A methionine on one of the target's helices, flanked by lysine and glutamate side chains, offers a patch of greasy surface in a heavily charged site. The target is a TetR-like C-terminal domain-containing protein from Catenibacterium, possibly just one domain of it, and the binder is a 113-residue nanobody.

Target sequence: MRLLYKIKKDQVYIMNVFHSLNQEEFQDYLSPMIHGLLKMKIEEETQEISIKESDKEFIARFYSYCIVGLLIDWIKDDMKESPELLSDKMSEIMDGCIHRALKRFEIHQN

Starting nanobody: EVQLVESGGGVVQPGGSLRLSCVASRILSPLTVMAWYRQTPGNQRDWLATIASEDLIRYADSVKGRFTVSRDNAKNTVYLQMNSLRPEDTALYYCRDYSYDYWGQGTLVTVSS

Structure prediction before any mutation:
């Protein structure tokens, strides 16, 4: 994901921010960025389906916790794993999962 | 708290152009995801475009090639350039912050002769 490349590109700055903040503060720094990207994905996939906004938000938050946790671990490990490999593993695990979750919450008015 | 204020709406002839602005009350991050929507009376809001970064921009098919979204992070502003406007583009236009799920109040665009 392009976010991982941006974080890696700014590694010195990100590590300085990470060391100057406690973990909760750093998570609050990352979470809006991750939530926004997940919402972008969700909104693209739900243009043609009926689903409650609260369910979209729940799905976005559900996955954001996983991604933020993995990113924090990656940063703690000095970003040793390549952004490509990490992104590929996340994508393989999540392949179709967001779509499947959205279909499960789709409103069927019949 | 974030407030989003749209501006730049008005009356324009078919084929004309308008540029909408959306100003945020706090500094936009380069990673903040912003979108433009529009709404006609009695209908749901229609998604038009989303910008996550300079290299990650998406458009609805109905506006692709006519509308361009951009941002100026120094001014906390996202823009929607609307060209080749048609009467069916008449609507209330909103910006939305996906990161915090805030909406602006909207700016009215009327395309009529």
């Amino acid at each position: 994901m392009r976010l991982l490349y941006k974080i890696k590109k700014d590694q010195v700055y990100i590590m300085n921010v990470f060391h100057s903040l406690n973990q909760e503060e750093f998570q609050d720094y990352l979470s809006p960025m991750i939530h926004g990207l997940l919402k972008m994905k969700i909104e693209e996939e739900t243009q043609e389906i009926s689903i409650k906004e609260s369910d979209k938000e729940f799905i976005a938050r559900f996955y954001s916790y996983c991604i933020v946790g993995l990113l924090i671990d990656w940063i703690k490990d000095d970003m040793k794993e390549s952004p490509e490999l990490l992104s590929d593993k996340m994508s393989e695990i999540m392949d179709g999962c967001i779509h499947r979750a959205l279909k499960r919450f789709e409103i069927h008015q019949n | 708290e974030v407030q989003l204020v749209e501006s730049g709406g008005g009356v324009v002839q078919p084929g004309g152009s308008l540029r909408l602005s959306c100003v945020a009350s706090r500094i936009l991050s380069p990673l903040t995801v912003m979108a433009w929507y529009r709404q006609t009376p009695g209908n749901q809001r229609d998604w038009l475009a989303t910008i996550a970064s300079e290299d990650l921009i998406r458009y609805a098919d109905s506006v692709k090639g006519r509308f361009t979204v951009s941002r100026d992070n120094a001014k906390n502003t996202v823009y929607l350039q609307m060209n080749s406007l048609r009467p069916e583009d008449t609507a209330l236009y909103y910006c939305r912050d996906y990161s915090y799920d805030y909406w602006g109040q909207g700016t009215l665009v009327t395309v009529s002769s």

Every structure and every effect on binding described here comes from computation, with nothing measured. Residues are numbered sequentially along each chain, not by an antibody convention. The methionine is the target's Met40. Each trial edits the template, the best design so far, and is compared with it.

The first trial is Leu56Ser, in the binder's CDR2, where leucine rests against the target's Arg2 and Met40. Carrying this edit, the binder is predicted to attach less firmly. Serine hardly reaches either residue, and although the binder's Ala52 now meets Met40, its Arg58 no longer does. A small polar group probably leaves uncovered the surface that leucine buried.

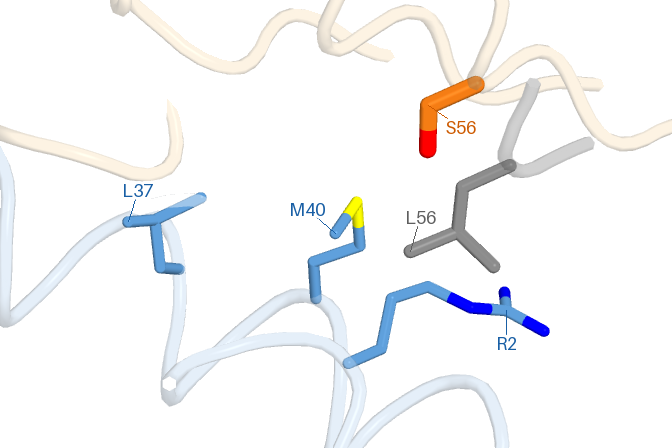
Leu56Ser beside the target's Arg2, Leu37 and Met40, with the old side chain in gray, the new one in orange and target residues in blue. These views use one predicted model apiece and draw its polar contacts as dashes; the description keeps to bonds found in a majority of the models.

The next trial pairs Thr50Asp with Leu56Gly, replacing CDR2 residues that both lie on the target's Met40. The variant's modelled grip is looser than before. Asp50 still touches Met40, and the binder's Arg58 gains a hydrogen bond to that residue's backbone, but Gly56 only grazes it. Either the lost leucine or a charge set against methionine could be responsible.

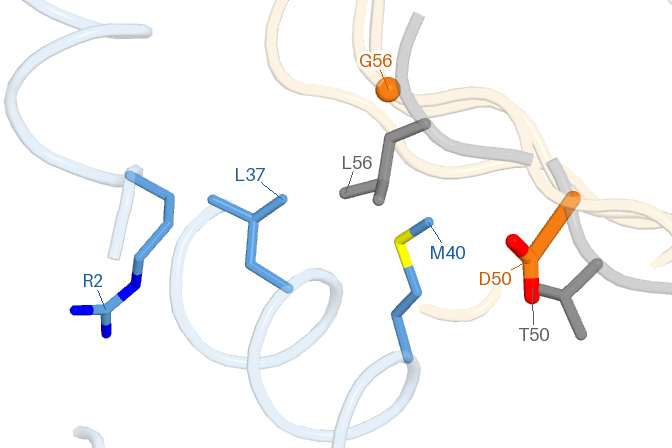
Leu56Gly and Thr50Asp near the target's Arg2, Leu37 and Met40.

Thr50Glu then comes with Ser53Tyr, also in CDR2. The threonine sits on the target's Met40, while the serine has no consistent partner. For this variant, we'd expect binding to be far weaker than the template's. No reliable pose emerges, so contacts cannot tell us which enlargement is at fault.

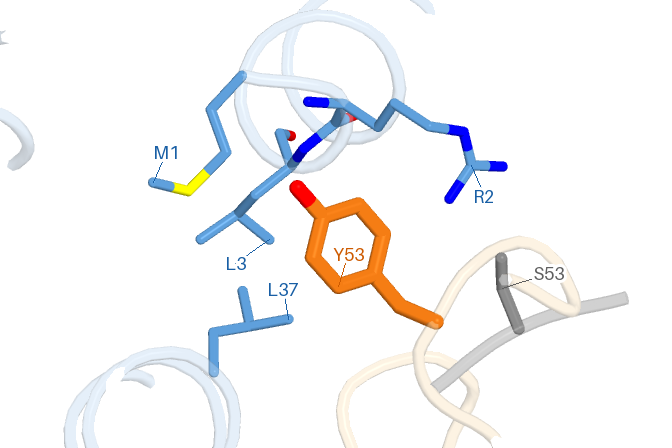
Ser53Tyr laid onto the earlier design's pose, near the target's Met1, Arg2, Leu3 and Leu37.

In CDR1, Leu31Met changes a residue that leans on the target's Lys6 and Met33. With it installed, the nanobody is predicted to be a roughly equivalent binder. Methionine keeps the Met33 contact and lets go of Lys6, which suggests that hydrophobic contact with this lysine is worth little here.

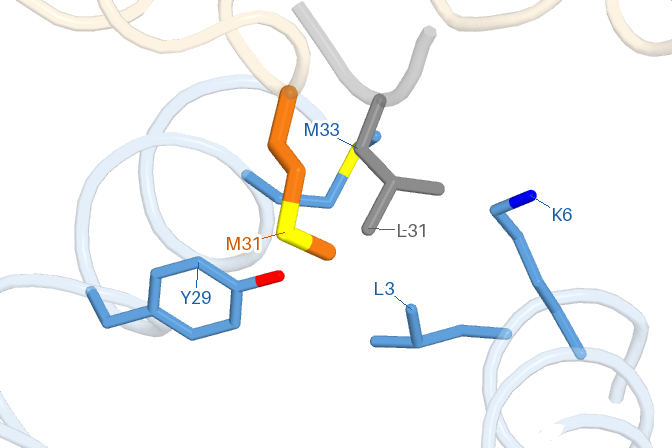
Leu31Met among the target's Leu3, Lys6, Tyr29 and Met33.

Leu31Glu puts an acid in place of the same leucine, between the target's Lys6 and Met33. Carrying it, the nanobody is expected to be a stronger binder than the template. Glutamate forms a salt bridge with Lys6 while still lying against Met33. Pairing with the lysine's charge apparently outweighs the packing lost elsewhere, at the target's Leu37 and Pro32. This variant becomes the template.

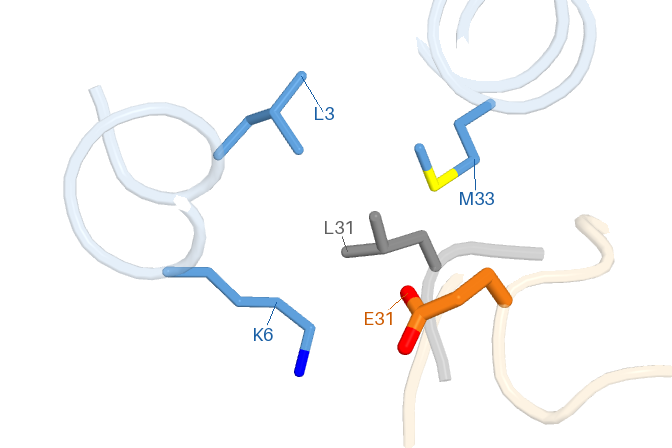
Leu31Glu with the target's Leu3, Lys6 and Met33.

Glu31Asn and Ser53Asp together remove that bridge to the target's Lys6 and put an acid where serine had no steady contact. The binder is predicted to attach with about equal firmness. Asn31 stays on Met33, and Asp53 pairs with the target's Lys6 and Lys9. One acid seems to stand in for the other, and the template is unchanged.

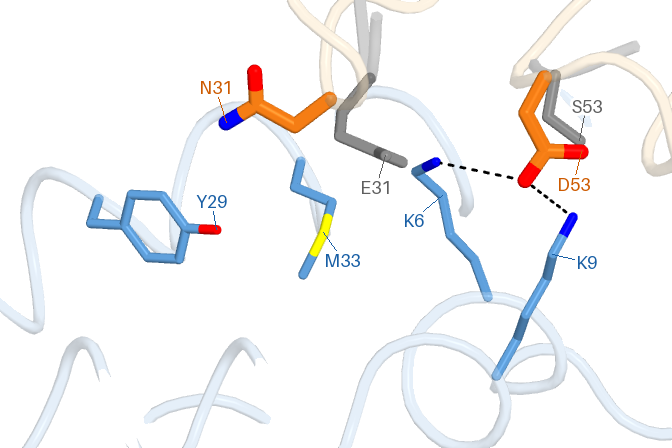
Glu31Asn and Ser53Asp near the target's Lys6, Lys9, Tyr29 and Met33.

The following trial combines Glu31Asn and Ser53Asp with Arg58Ala and, in CDR3, Tyr98Leu. Arg58 lies on the target's Met40 and makes a salt bridge with Glu44. Tyr98 covers the target's Gly36 and Lys39, with a backbone hydrogen bond to His35. This variant's computed grip is tighter than before.

Ala58 still meets Met40 and Glu44, and Leu98 keeps Lys39. Asn31 hydrogen-bonds to the target's Tyr29, Asp53 again bridges Lys6 and Lys9 despite the target's nearby Asp10, and the binder's Asp55 also reaches Lys9. Since the edits at 31 and 53 were neutral as a pair, the gain appears to require the change at 58, 98 or both. Smaller side chains may let the surfaces settle together. All four edits enter the template.

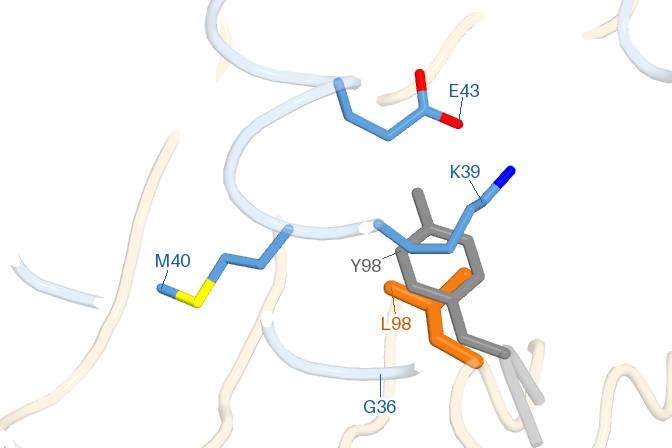
Tyr98Leu beside the target's Gly36, Lys39, Met40 and Glu43.

Tyr59Lys alters a CDR2 residue that only brushes the target's Gln47. We'd expect binding to be about on par with the template's. Lysine finds no lasting partner, so this position probably lies outside the working interface. The edit is not kept.

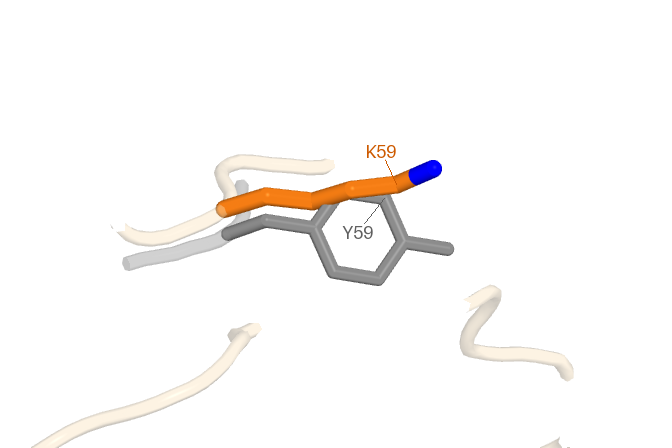
Tyr59Lys, with no target residue close enough to be drawn.

Next come Val33Trp and Ala58Asn. The CDR1 valine fits against the target's Gly36 and Leu37, and the alanine against Met40 and Glu44. With both edits installed, the nanobody is predicted to be a far inferior binder. Trp33 spreads from the target's Met33 to Met40, hydrogen-bonding to the Met33 backbone, and Asn58 hydrogen-bonds to Glu44. Yet the binder's Asp53 and Asp55 both lose the target's Lys9. Added bulk may shift the binder off its seat, a reminder that new contacts can cost existing ones.

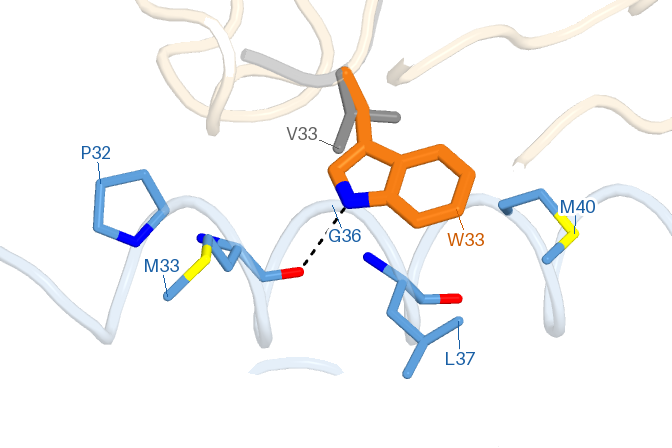
Val33Trp against the target's Pro32, Met33, Gly36, Leu37 and Met40.

Ala58Gln is tried with Ser99Ile. The alanine touches the target's Met40 and Glu44, while the CDR3 serine rests on Pro32 and hydrogen-bonds to its backbone. Carrying the pair, the nanobody is expected to be a much weaker binder than the template. Gln58 adds a hydrogen bond to Glu44, and Ile99 packs against Pro32 and Gly36 but cannot replace serine's bond. The binder's Val33 also leaves Leu37, and its Asp53 leaves Lys9. Either larger residue might be disturbing the fit.

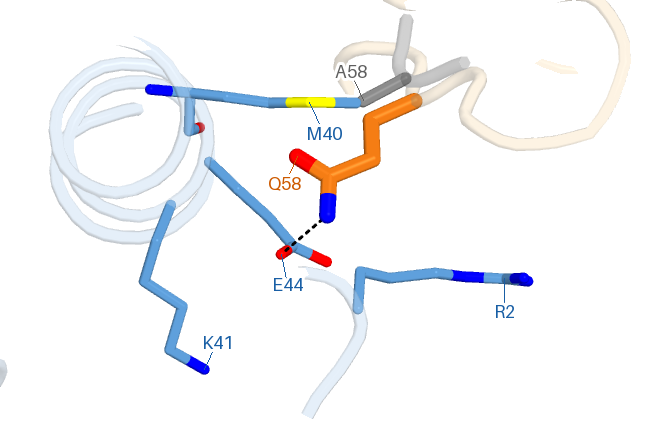
Ala58Gln near the target's Arg2, Met40, Lys41 and Glu44.

Thr50Asn changes only the threonine lying on the target's Met40. The binder is predicted to attach less firmly. Asparagine keeps that contact and adds a hydrogen bond to the Met40 backbone, while the binder's Val33 gains contact with Met40 and its Ala58 loses it. The contacts do not readily explain the drop, though threonine's compact, partly hydrophobic shape may suit methionine better than an amide does.

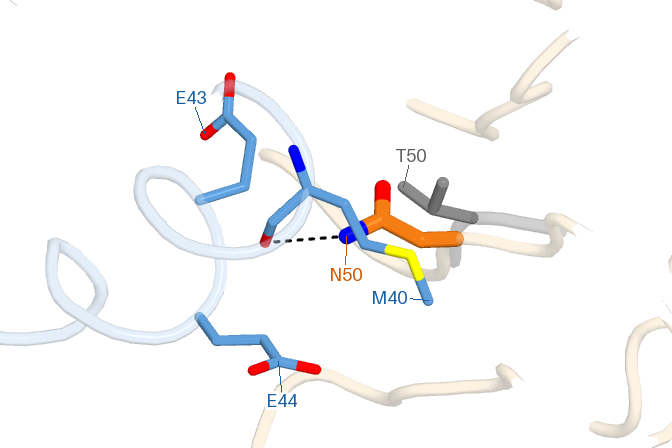
Thr50Asn beside the target's Met40, Glu43 and Glu44.

Val33Ile, Thr50Gln, Asp55Glu and Leu98Ile arrive together. On the target, Val33 touches Gly36 and Leu37, Thr50 touches Met40, Asp55 engages Tyr5 and Lys9, and Leu98 lies along Lys39. The variant's modelled grip is far looser than before. It cannot be placed on the target with confidence, so no single edit can be blamed. Even mild-looking substitutions may add up to a poor fit.

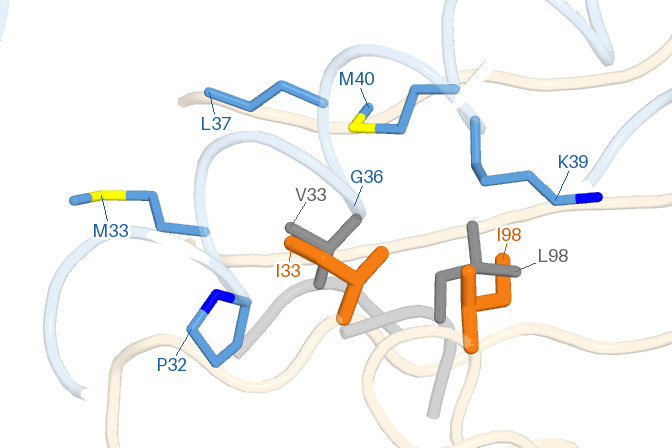
Val33Ile and Leu98Ile with the target's Pro32, Met33, Gly36, Leu37, Lys39 and Met40.

Asp53Phe swaps the acid paired with the target's Lys6 and Lys9 for an aromatic ring. We'd expect binding to be weaker than the template's. Phenylalanine packs against Lys6 and Met33, but the salt bridges vanish, as does the one from the binder's Asp55 to Lys9. These lysines seem to reward an opposite charge more than hydrophobic cover.

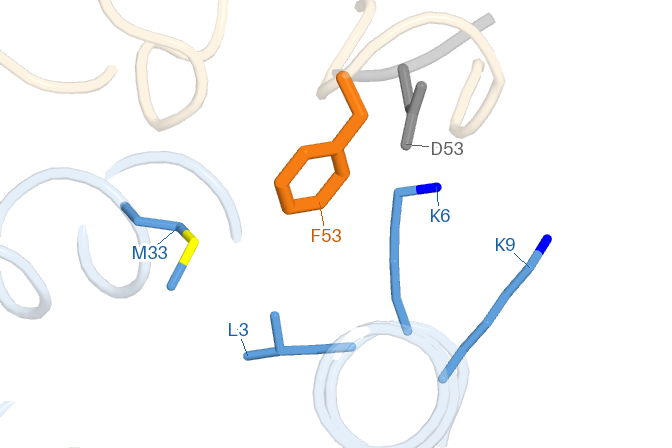
Asp53Phe among the target's Leu3, Lys6, Lys9 and Met33.

Ala58Trp enlarges the small residue next to the target's Met40 and Glu44. With it installed, the nanobody is predicted to be a far inferior binder. The ring reaches across to the target's Arg2, Leu37 and Met40, and the binder's Leu56 loses Met40. Flexible arginine was accommodated here earlier, but a broad, rigid ring probably competes with Leu56 for space.

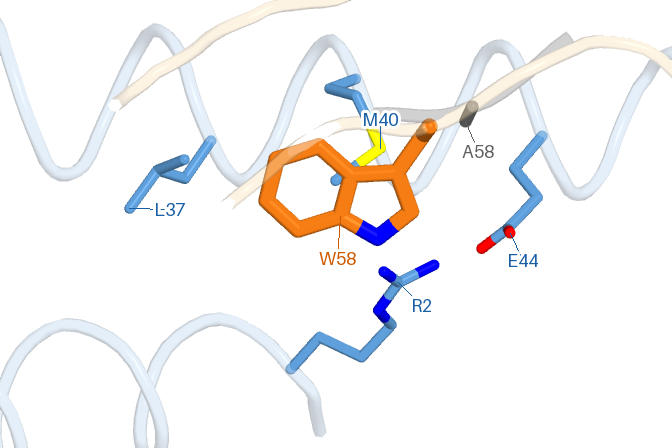
Ala58Trp near the target's Arg2, Leu37, Met40 and Glu44.

Ala52Val accompanies Ser99Leu. The CDR2 alanine skims the target's Lys6, Leu37 and Met40, and the serine holds its hydrogen bond to the Pro32 backbone. Carrying both edits, the nanobody is expected to be a much weaker binder than the template. Val52 merely grazes Leu37, and Leu99 lies on Pro32 and His35 without the bond. As in the Ile99 variant, Val33 loses Leu37 and Asp53 loses Lys9. That echo casts suspicion on hydrophobic bulk at 99, although neither trial isolates it.

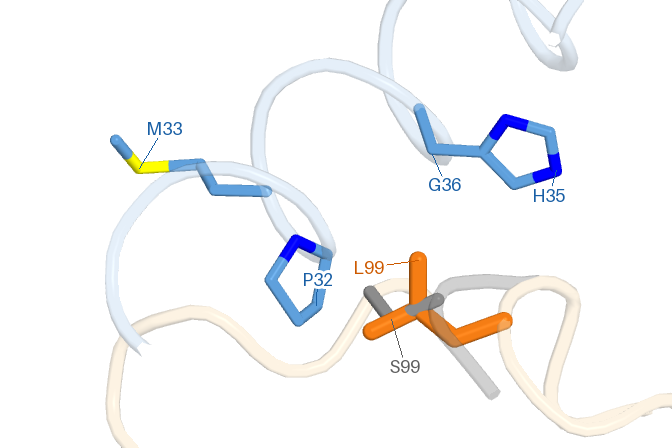
Ser99Leu beside the target's Pro32, Met33, His35 and Gly36.

Another trial combines Thr50Trp, Leu56Met, Ile57Gln and Tyr100Phe. Thr50 sits on the target's Met40, Leu56 spans Arg2, Lys6 and Met40, Ile57 barely reaches Arg2 and Met40, and Tyr100 in CDR3 rests on Pro32. The binder is predicted to attach far less firmly. With no dependable pose, the cause is open, though crowding by tryptophan at 50 is plausible.

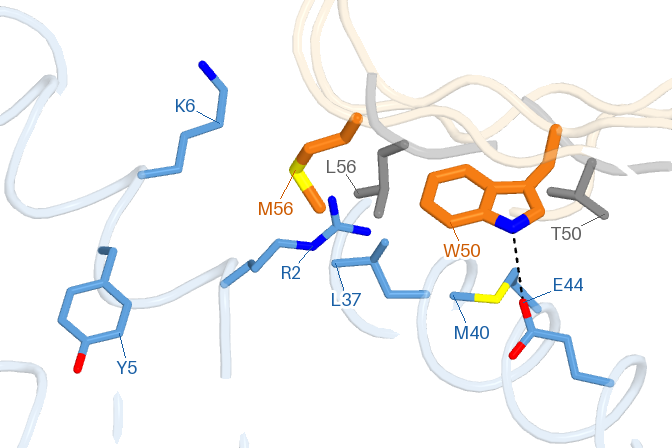
Leu56Met and Thr50Trp near the target's Arg2, Tyr5, Lys6, Leu37, Met40 and Glu44.

Leu56Ile is paired with Ser99Asn. The leucine contacts the target's Arg2, Lys6 and Met40, and the serine hydrogen-bonds to Pro32. This variant's computed grip is tighter than before. Isoleucine keeps leucine's partners and adds the target's Tyr5. Asparagine stays on Pro32 without the hydrogen bond, so that bond appears dispensable. Better packing at 56 is a plausible reason, but the credit cannot be divided. Both edits join the template.

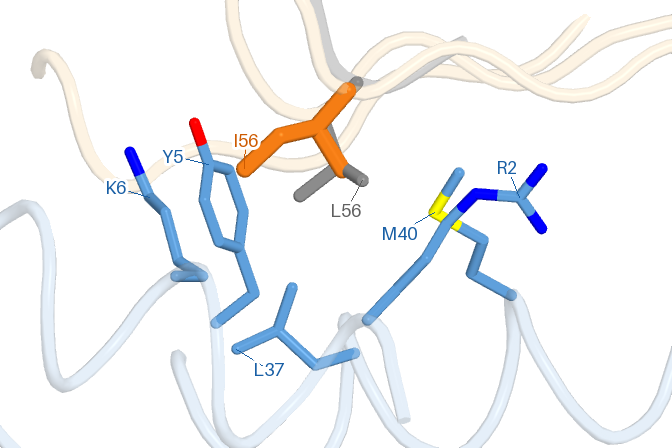
Leu56Ile with the target's Arg2, Tyr5, Lys6, Leu37 and Met40.

Asn31Asp adds a charge to a residue that, in this template, touches only the target's Met33. We'd expect binding to be weaker than the template's. Aspartate keeps Met33 and hydrogen-bonds to the target's Tyr29, but forms no salt bridge with Lys6, as glutamate once did. With the binder's Asp53 already serving that lysine, another acid may pay the cost of shedding water without finding a countercharge.

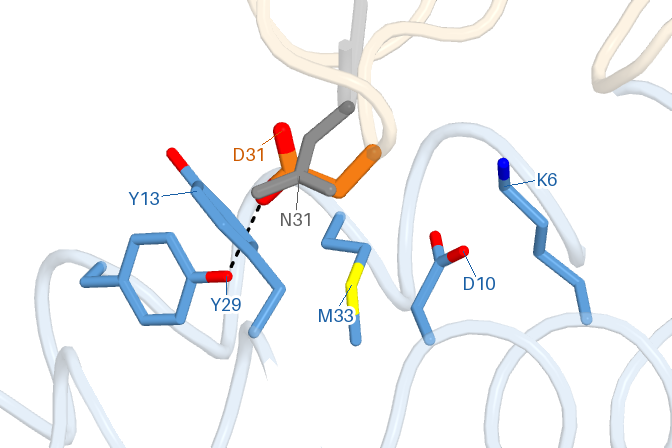
Asn31Asp near the target's Lys6, Asp10, Tyr13, Tyr29 and Met33.

The best design overall is therefore the template carrying Leu31Asn, Ser53Asp, Leu56Ile, Arg58Ala, Tyr98Leu and Ser99Asn. It is predicted to bind far better than the starting nanobody, with a confidently modelled interface.

Final sequence: EVQLVESGGGVVQPGGSLRLSCVASRILSPNTVMAWYRQTPGNQRDWLATIADEDIIAYADSVKGRFTVSRDNAKNTVYLQMNSLRPEDTALYYCRDLNYDYWGQGTLVTVSS

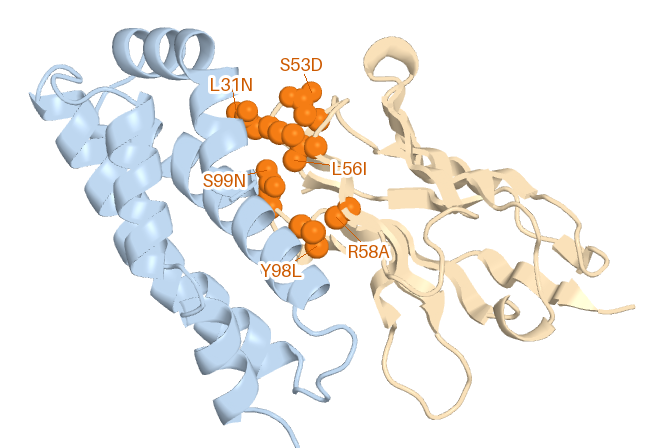
The whole final complex, with the target in pale blue, the binder in pale orange and side chains that differ from the start as orange spheres.

Against this target, the predictions favor compact side chains around the target's Leu37 and Met40: valine at binder position 33, threonine at 50 and a branched hydrophobic residue such as isoleucine at 56, with alanine alongside at 58. Around that core they favor matched charges. The binder's Asp53 and Asp55 face the target's Lys6 and Lys9, while the unedited Arg96 pairs with the target's Glu43, Glu53 and Glu57, and Asp101 with its Lys39. Leucine at binder position 98 fits along Lys39, and a modest polar residue at 99 suits the target's Pro32.

The predictions argue against shrinking position 56, replacing Thr50, putting tryptophan at 58, trading Asp53 for a hydrophobic ring, or adding aspartate at 31 once Asp53 is present. Less certainly, because those edits came in combinations, they also discourage bulk at 33 and large hydrophobic side chains at 99.